# Fitting a Helical Minibinder to a DUF1559 Protein

A tryptophan, set in a helix among hydrophobic neighbours, marked the binding site on the DUF1559 domain-containing protein from Fimbriiglobus ruber. A 67-residue minibinder was modelled against this surface and then mutated. All structures and outcomes were computed, so statements about binding reflect predicted interface quality, untested by experiment.

Target sequence: MQKDGKKLLSWRVQILPYIDQDGLYKKFKLDEPWDSEHNKKVLEENLMPPVYALPGLTKPGEKATHLQVFVGNGAFFDADKPTAIKDVTDGTSNTIMAVNGAKAVPWTKPADIEFDPKADPKTSLLLYDDGYILLFADGSVRFASKNITADTLRKLITRAGGEVVDNRDF

Starting binder: EPASMRRLIAAMRSDDEEDQREAFPTVIAFAQASLASRRSDTPEERKLYEEYVEVRPAYLEVLERAQ

Predicted structure:
Amino acid sequence: MQKDGKKLLSWRVQILPYIDQDGLYKKFKLDEPWDSEHNKKVLEENLMPPVYALPGLTKPGEKATHLQVFVGNGAFFDADKPTAIKDVTDGTSNTIMAVNGAKAVPWTKPADIEFDPKADPKTSLLLYDDGYILLFADGSVRFASKNITADTLRKLITRAGGEVVDNRDF
Amino acid sequence: EPASMRRLIAAMRSDDEEDQREAFPTVIAFAQASLASRRSDTPEERKLYEEYVEVRPAYLEVLERAQ
């Protein structure tokens, strides 16, 4: 939900009705920011949905998630508009849809990773079991070596660049 | 639940881009849940994984038809 171009609540809140969390969804005030008095109380008084936890890392009662997406500059999601199915022109098995970010954020906070094509994307990623968890547009989950190059990772992040990525490169 | 799976697929098949807005983020949640399949710690986690297994083939079908 946005107001004046600023997101109020995370996409993680918006999808609650689709993941059997409709009761929790109805507790939020969708026209208020994630950190309003009301919405902070909802965050504090309710469990984070289990889908936002990372196995073996997230502690019971935790309200912060590493599950995040890149936005902008050709990444799968845009900051200003939803991604339509017709917009995905690279192979869906080669385009990153989501990642686990290095810094956990409150699961209700609209905190996405702005994609910087000049930076090494690994600085934004959580190192987990000596590698990175990558969620692809075809719904698959893959683990990339910690030695994946920045150039290879950038190619995976962009949804329509026409780049070829060899599976041996990561 | 079948209702959640039907909602996702219906949203993906809609001609209205607003209806599709939550489709990809919802698949992200189900894909993240698939990590729990290696640990299967609770009935809730297993239920989410089983829903993911049911949803992903229909999701892939929708993607292929759009290309």

The binder's second helix lay across target Trp11, Phe77 and Met97. Its first helix met target Tyr18, and its third followed the target's Ala137 to Gly139. Each candidate carried mutations in the binder and was compared with the incumbent, the best design so far, from which it was made.

## The hydrophobic centre and its border

The first candidate changed isoleucine 28 to valine, alanine 36 to lysine and tyrosine 52 to leucine. Ile28 had packed against target Trp11, Leu67, Phe77, Met97 and Ala98, Ala36 had grazed target Pro55, and Tyr52 had hydrogen-bonded to the backbone of target Gly139. The candidate scored far below the start and was dropped. No reliable pose emerged, leaving the lost hydroxyl, added charge and smaller central side chain all possible causes.

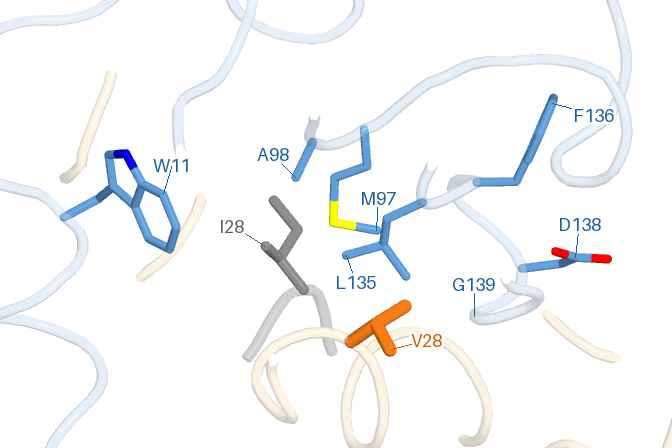
Isoleucine 28 to valine, with the old side chain gray, the new one orange, and target residues including Trp11, Met97 and Ala98 blue. Throughout, dashed lines are the polar contacts of just the one model drawn; the text goes by what most predictions agree on, which may be fewer bonds.

Next came proline 2 to serine, proline 25 to leucine and serine 40 to aspartate. Only Pro25 had made steady contact, with target Ile15 and Phe77. Predicted binding was greatly improved, and this became the incumbent. Leu25 lay against target Trp11 and Phe77, while binder Ser4 gained a hydrogen bond to the backbone of target Pro17. Replacing proline plausibly steadied the helix and filled hydrophobic space, although that mutation was not isolated.

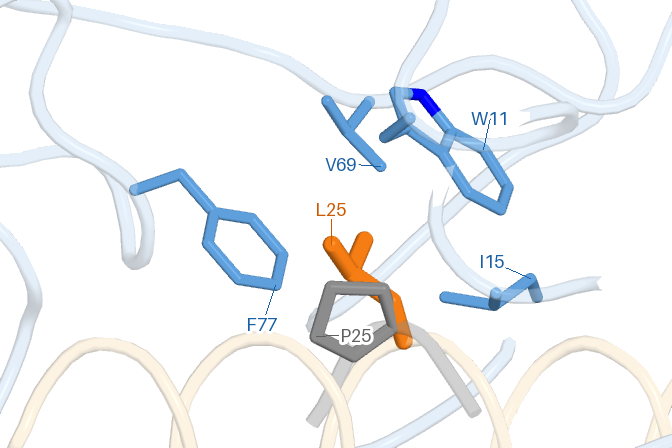
Proline 25 to leucine, beside target Trp11, Ile15 and Phe77.

Phenylalanine 24 to tyrosine added a hydroxyl to a ring nestled among target Phe76, Phe77, Ile85 and Met97. Predicted binding was essentially unchanged, and the incumbent stayed. Tyrosine kept all these partners except Phe77 and formed no hydrogen bond, so its hydroxyl apparently offered nothing.

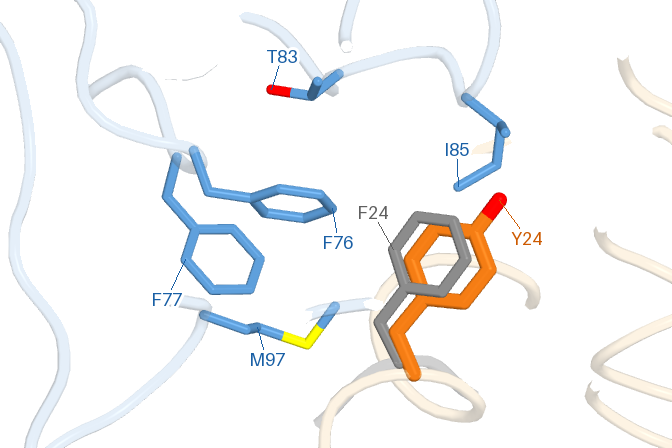
Phenylalanine 24 to tyrosine, among target Phe76, Phe77, Ile85 and Met97.

Tyrosine 59 to leucine replaced a side chain that rested on target Ala137 and Asp138 and hydrogen-bonded to the former's backbone. The candidate scored about level with the incumbent and was not kept. Leu59 retained only the Asp138 contact, while binder Arg39 reached target Pro55. The hydrogen bond therefore seemed dispensable.

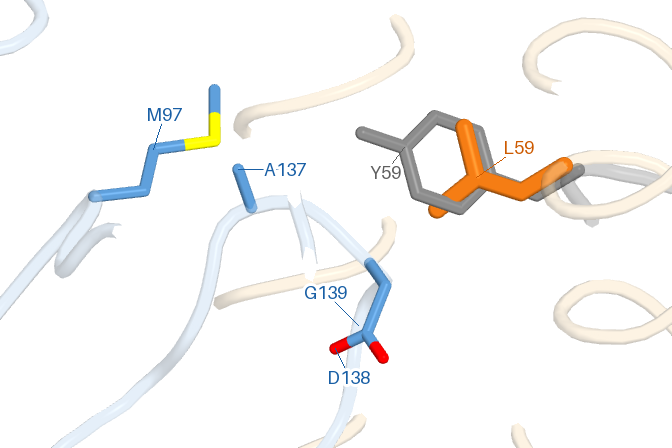
Tyrosine 59 to leucine, near target Ala137 and Asp138.

Another candidate combined glutamate 17 to valine, leucine 25 to valine and alanine 36 to valine. On the target, Glu17 had touched Pro82, Leu25 had met Trp11 and Phe77, and Ala36 had brushed Pro55. The calculation showed no real preference, so the incumbent remained. Val25 kept leucine's partners, Val17 spread along target Pro82 to Ala84, and Val36 reached target Tyr128 and Ile133. Losses elsewhere, including binder Glu22's hydrogen bond to target Tyr18, may have offset these gains.

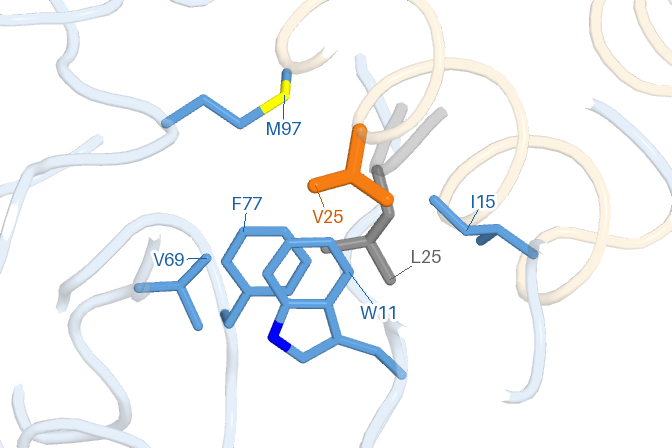
Leucine 25 to valine, beside target Trp11 and Phe77.

## The rims at target Pro82 and Tyr18

Arginine 21 to glutamine altered a residue that hydrogen-bonded to target Gln14 and leaned on target Phe77. The mutation was predicted to strengthen binding and was carried forward. Gln21 kept Phe77, added target Pro82 and hydrogen-bonded to the backbone of target Thr83, while binder Glu17 regained a salt bridge with target Lys86. The shorter, neutral amide probably suited this loop's available backbone better.

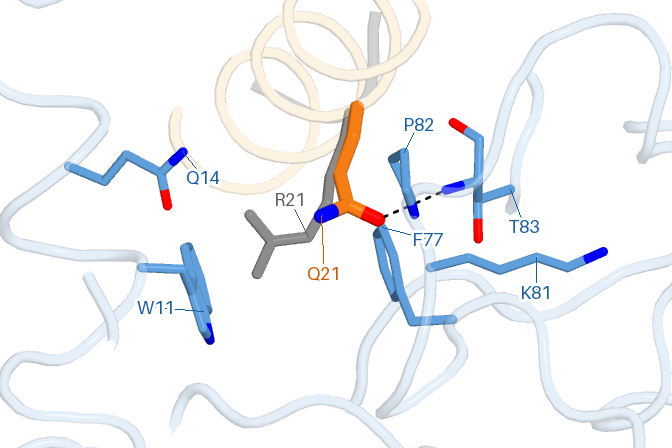
Arginine 21 to glutamine, with target Gln14, Phe77, Pro82 and Thr83.

Serine 4 to glutamine, glutamate 22 to aspartate and leucine 25 to arginine followed. Ser4 had hydrogen-bonded to target Pro17 and Asp20, and Glu22 to target Gln14 and Tyr18, while Leu25 sat against target Trp11 and Phe77. The calculation strongly disfavored the set, which was discarded. The binder could not be placed reliably. Burying a charge among aromatic rings was a likely cause, though disrupted hydrogen bonds at the rim could have contributed.

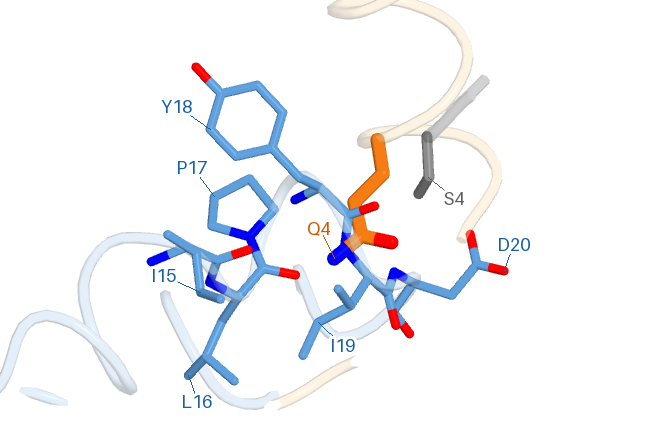
Serine 4 to glutamine, overlaid on the earlier design's pose near target Pro17, Tyr18 and Asp20.

Glutamine 21 to valine was paired with alanine 66 to leucine. Gln21 had engaged target Phe77, Pro82 and Thr83, whereas Ala66 scarcely reached target Ile85. Predicted binding held steady, and neither mutation was retained. Both new side chains met Ile85, and Val21 kept Phe77, suggesting that hydrophobic packing compensated for the lost backbone hydrogen bond.

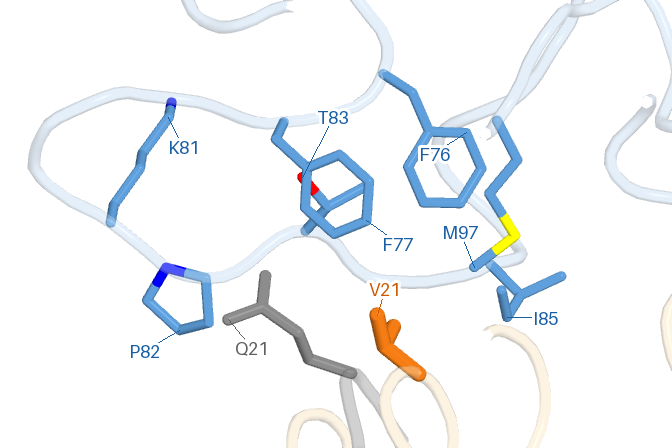
Glutamine 21 to valine, with target Phe77, Thr83 and Ile85.

## Along the binder's second helix

The next candidate carried glutamate 18 to alanine, leucine 35 to histidine and alanine 36 to glycine. On the target, Glu18 had touched Pro82, Leu35 had covered Pro55, Ile133 and Val141, and Ala36 had skimmed Pro55. It scored below the incumbent and was set aside. His35 lost Pro55, the other new residues made little contact, and binder Arg39 lost its salt bridge to target Asp129. A polar ring on a hydrophobic patch, or a helix loosened by glycine, could explain the decline.

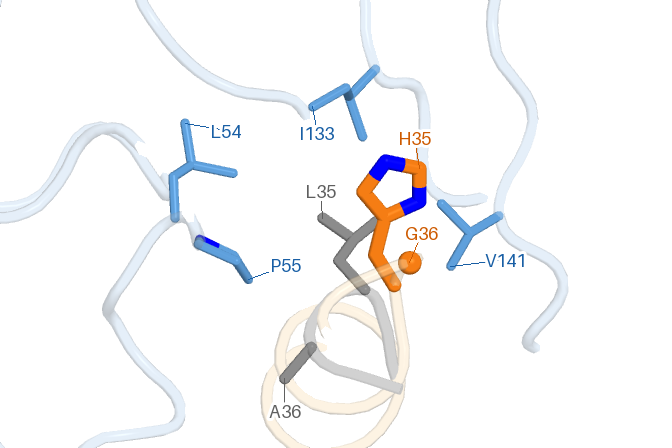
Leucine 35 to histidine and alanine 36 to glycine, near target Pro55, Ile133 and Val141.

Isoleucine 28 to threonine came with glutamate 45 to tyrosine. Ile28 had contacted target Leu67, Phe77, Met97 and Ala98, while Glu45 had no steady partner. By the model, this candidate was more likely to bind, and it became the incumbent. Thr28 kept only Ala98, but Tyr45, on the third helix, settled against target Pro50 and Pro55. Aromatic rings pack well against proline, so this patch may have outweighed the reduced central contact, though neither mutation was tested alone.

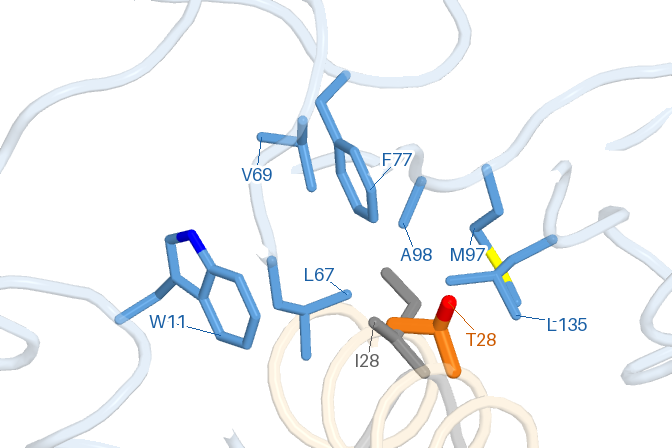
Isoleucine 28 to threonine, among target Leu67, Phe77, Met97 and Ala98.

Phenylalanine 24 to proline and leucine 25 to aspartate changed adjacent residues. Phe24 had occupied a pocket including target Phe76, Phe77, Ile85 and Met97, with Leu25 against target Trp11 and Phe77. Predicted binding was sharply reduced, and the pair was rejected. No dependable pose was found. Proline probably distorted the helix and emptied the pocket, while aspartate would have brought charge onto a nonpolar surface.

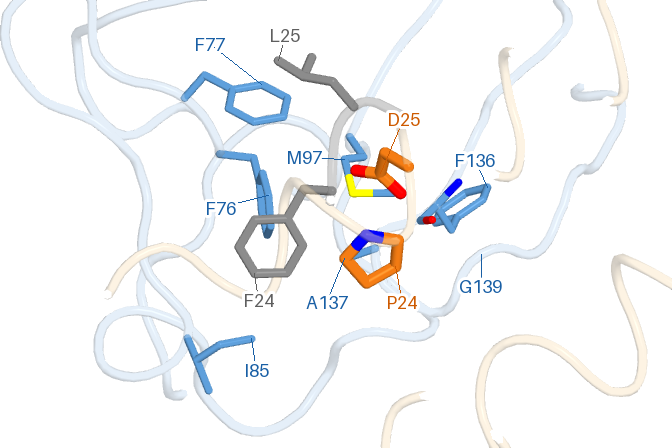
Phenylalanine 24 to proline and leucine 25 to aspartate, overlaid on the earlier design's pose near target Phe76, Phe77 and Met97.

Threonine 28 to serine, alanine 31 to valine and glutamine 67 to glutamate were tried together. Thr28 had rested on target Ala98, while Ala31 lay just within reach of target Leu135 and Gly139 to Val141, and Gln67 of target Thr89 and Asp90. The combination was predicted to weaken binding and was not adopted. Val31 packed more fully, but Ser28 made only glancing contacts and Glu67 no steady ones. Losing threonine's methyl may have left a gap, or valine may have crowded binder Gln32, which lost target Leu135.

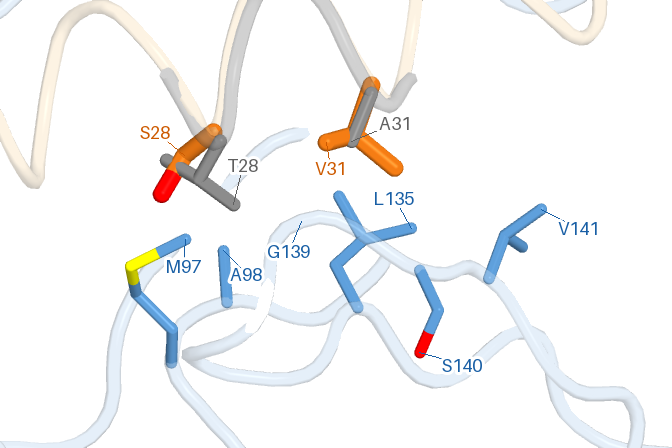
Alanine 31 to valine and threonine 28 to serine, near target Ala98, Leu135 and Val141.

## Polar contacts and their hydrophobic neighbours

Glutamine 32 to asparagine shortened a side chain that lay on target Leu67 and Leu135 and hydrogen-bonded to target Asn100. The candidate scored alongside the incumbent, which stayed. Asn32 preserved those contacts and added a hydrogen bond to the backbone of target Val51, while binder Asp40 left target Pro55. Either amide apparently fitted.

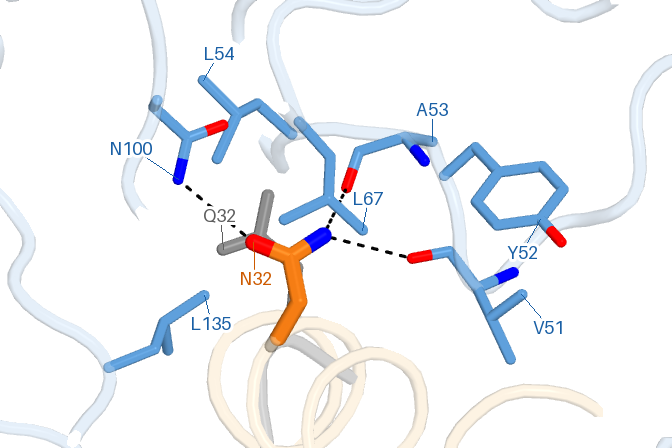
Glutamine 32 to asparagine, with target Val51, Leu67, Asn100 and Leu135.

Glutamate 22 to glutamine neutralized a residue that touched target Ile15 and hydrogen-bonded to target Tyr18. Predicted binding hardly moved, so glutamate remained. Gln22 made the same contacts, implying that the charge mattered little.

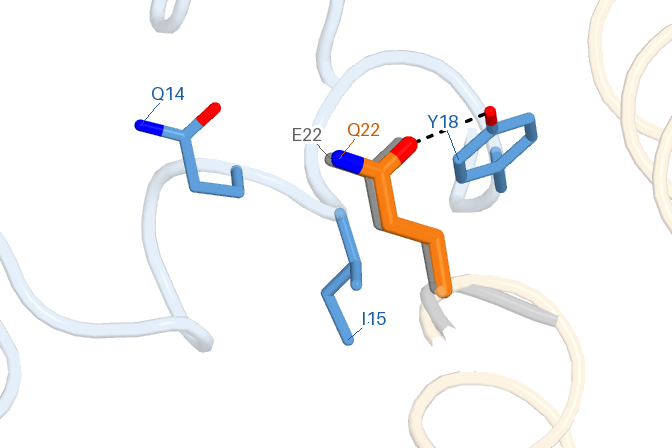
Glutamate 22 to glutamine, beside target Gln14, Ile15 and Tyr18.

A further candidate joined leucine 8 to tryptophan, valine 27 to asparagine and leucine 60 to lysine. On the target, Leu8 had met Tyr18, Val27 had grazed Met97 and Gly139, and Leu60 had leaned on Asp138. It scored far below the incumbent and was abandoned. Trp8 still met Tyr18 and Asn27 contacted Met97, but Lys60 lost Asp138 despite their opposite charges. These modest shifts did not explain so large a fall, although burying a polar amide may have contributed.

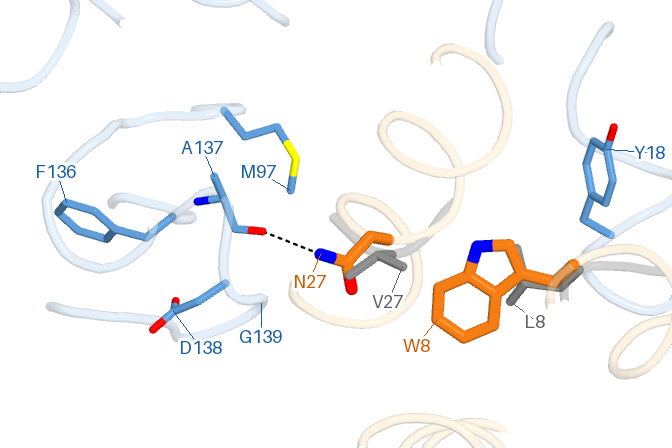
Valine 27 to asparagine and leucine 8 to tryptophan, with target Tyr18 and Met97.

Glutamate 22 to isoleucine and phenylalanine 24 to methionine replaced a hydrogen-bond partner of target Tyr18 and the ring in the target's Phe76 pocket. The calculation favored neither design, leaving the incumbent in place. Ile22 still touched Tyr18, and Met24 kept target Phe76, Ile85 and Met97 while losing Phe77 and Val88. A large, flexible hydrophobic side chain seemed able to stand in for the ring.

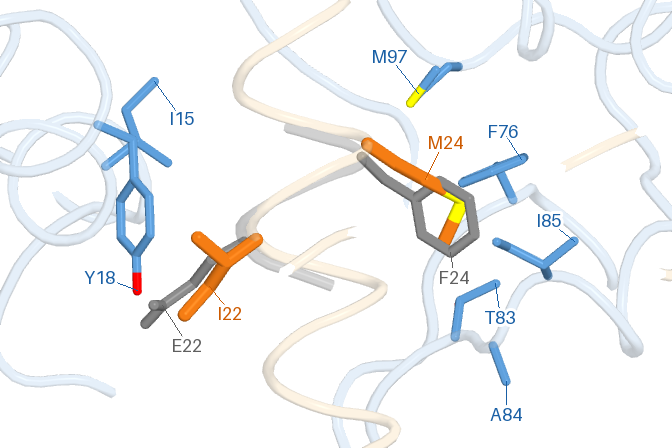
Phenylalanine 24 to methionine and glutamate 22 to isoleucine, with target Tyr18, Phe76, Ile85 and Met97.

Serine 4 to glycine was then combined with glutamine 32 to asparagine. Ser4 had engaged target Pro17, Tyr18 and Asp20, and Gln32 had met target Leu67, Asn100 and Leu135. The candidate was about as likely to bind, by the model, and was not kept. Gly4 hydrogen-bonded to Asp20 through its own backbone, and Asn32 added bonds to the backbone of target Val51 and Ala53. Losing the salt bridge from binder Lys47 to target Asp20 may have cancelled any benefit.

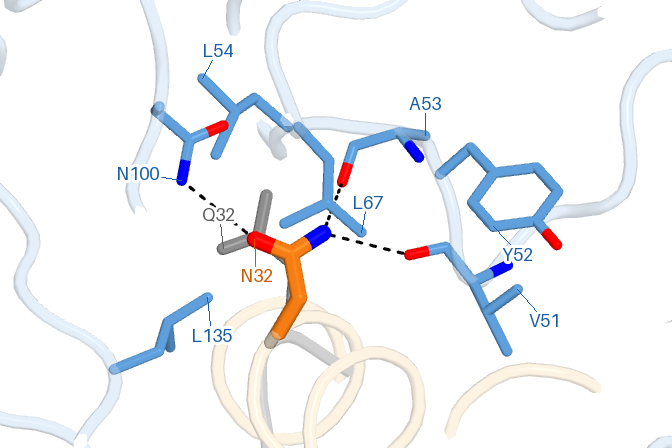
Glutamine 32 to asparagine, with target Val51, Ala53 and Asn100.

Glutamine 20 to aspartate, glutamate 22 to leucine and arginine 39 to isoleucine spanned the second helix. On the target, Gln20 had hydrogen-bonded to Ile85's backbone, Glu22 to Tyr18, and Arg39 to Tyr128, alongside a salt bridge to Asp129. Predicted binding was much the same, and the incumbent stood. Binder Asp20 kept the backbone bond, Leu22 met target Gln14 and Tyr18, and Ile39 lay on target Pro55 and Tyr128. Packing apparently sufficed at binder positions 22 and 39.

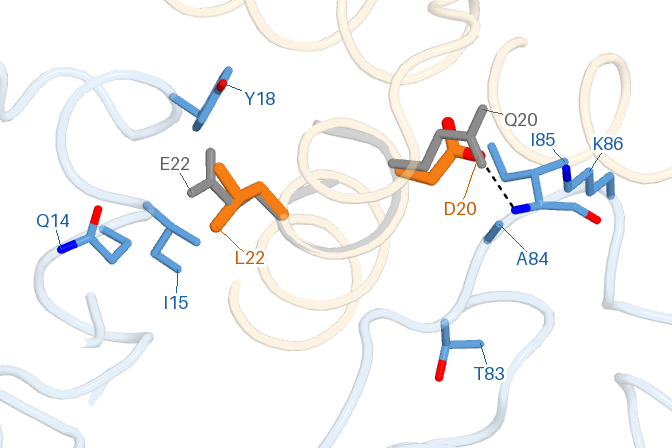
Glutamine 20 to aspartate and glutamate 22 to leucine, near target Gln14, Tyr18, Ala84 and Ile85.

## The whole interface

The best design scored far above the start. It carried proline 2 to serine, proline 25 to leucine, serine 40 to aspartate, arginine 21 to glutamine, isoleucine 28 to threonine and glutamate 45 to tyrosine.

Final binder: ESASMRRLIAAMRSDDEEDQQEAFLTVTAFAQASLASRRDDTPEYRKLYEEYVEVRPAYLEVLERAQ

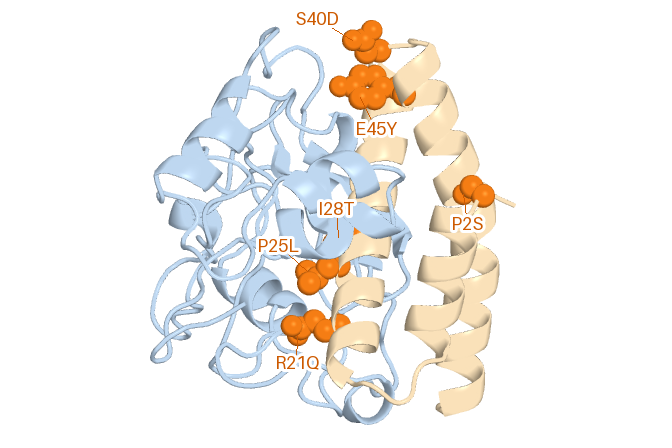
The final complex, with the target pale blue, the binder pale orange and side chains differing from the start as orange spheres.

The predictions favored a hydrophobic centre on the binder's second helix: phenylalanine, tyrosine or methionine at position 24 against target Phe76, Ile85 and Met97, and leucine or valine at 25 against target Trp11 and Phe77. Glutamine at 21, reaching target Thr83's backbone, was the only improvement isolated to one mutation. Threonine at 28 and tyrosine at 45 were favored together, with the ring on target Pro50 and Pro55. Binder position 32 accepted either amide beside target Asn100, while 22, 39 and 59 tolerated hydrophobic replacements.

The calculation most strongly disfavored combinations that placed proline at binder position 24 or charge at 25, removed binder Tyr52, or put polar residues at 27 and 60. Sets containing histidine at 35 with glycine at 36, or serine at 28 with valine at 31, were also disfavored. These warnings all came from grouped mutations, but together they suggested that the predictions favored an unbroken helix with nonpolar side chains against the target's aromatic residues.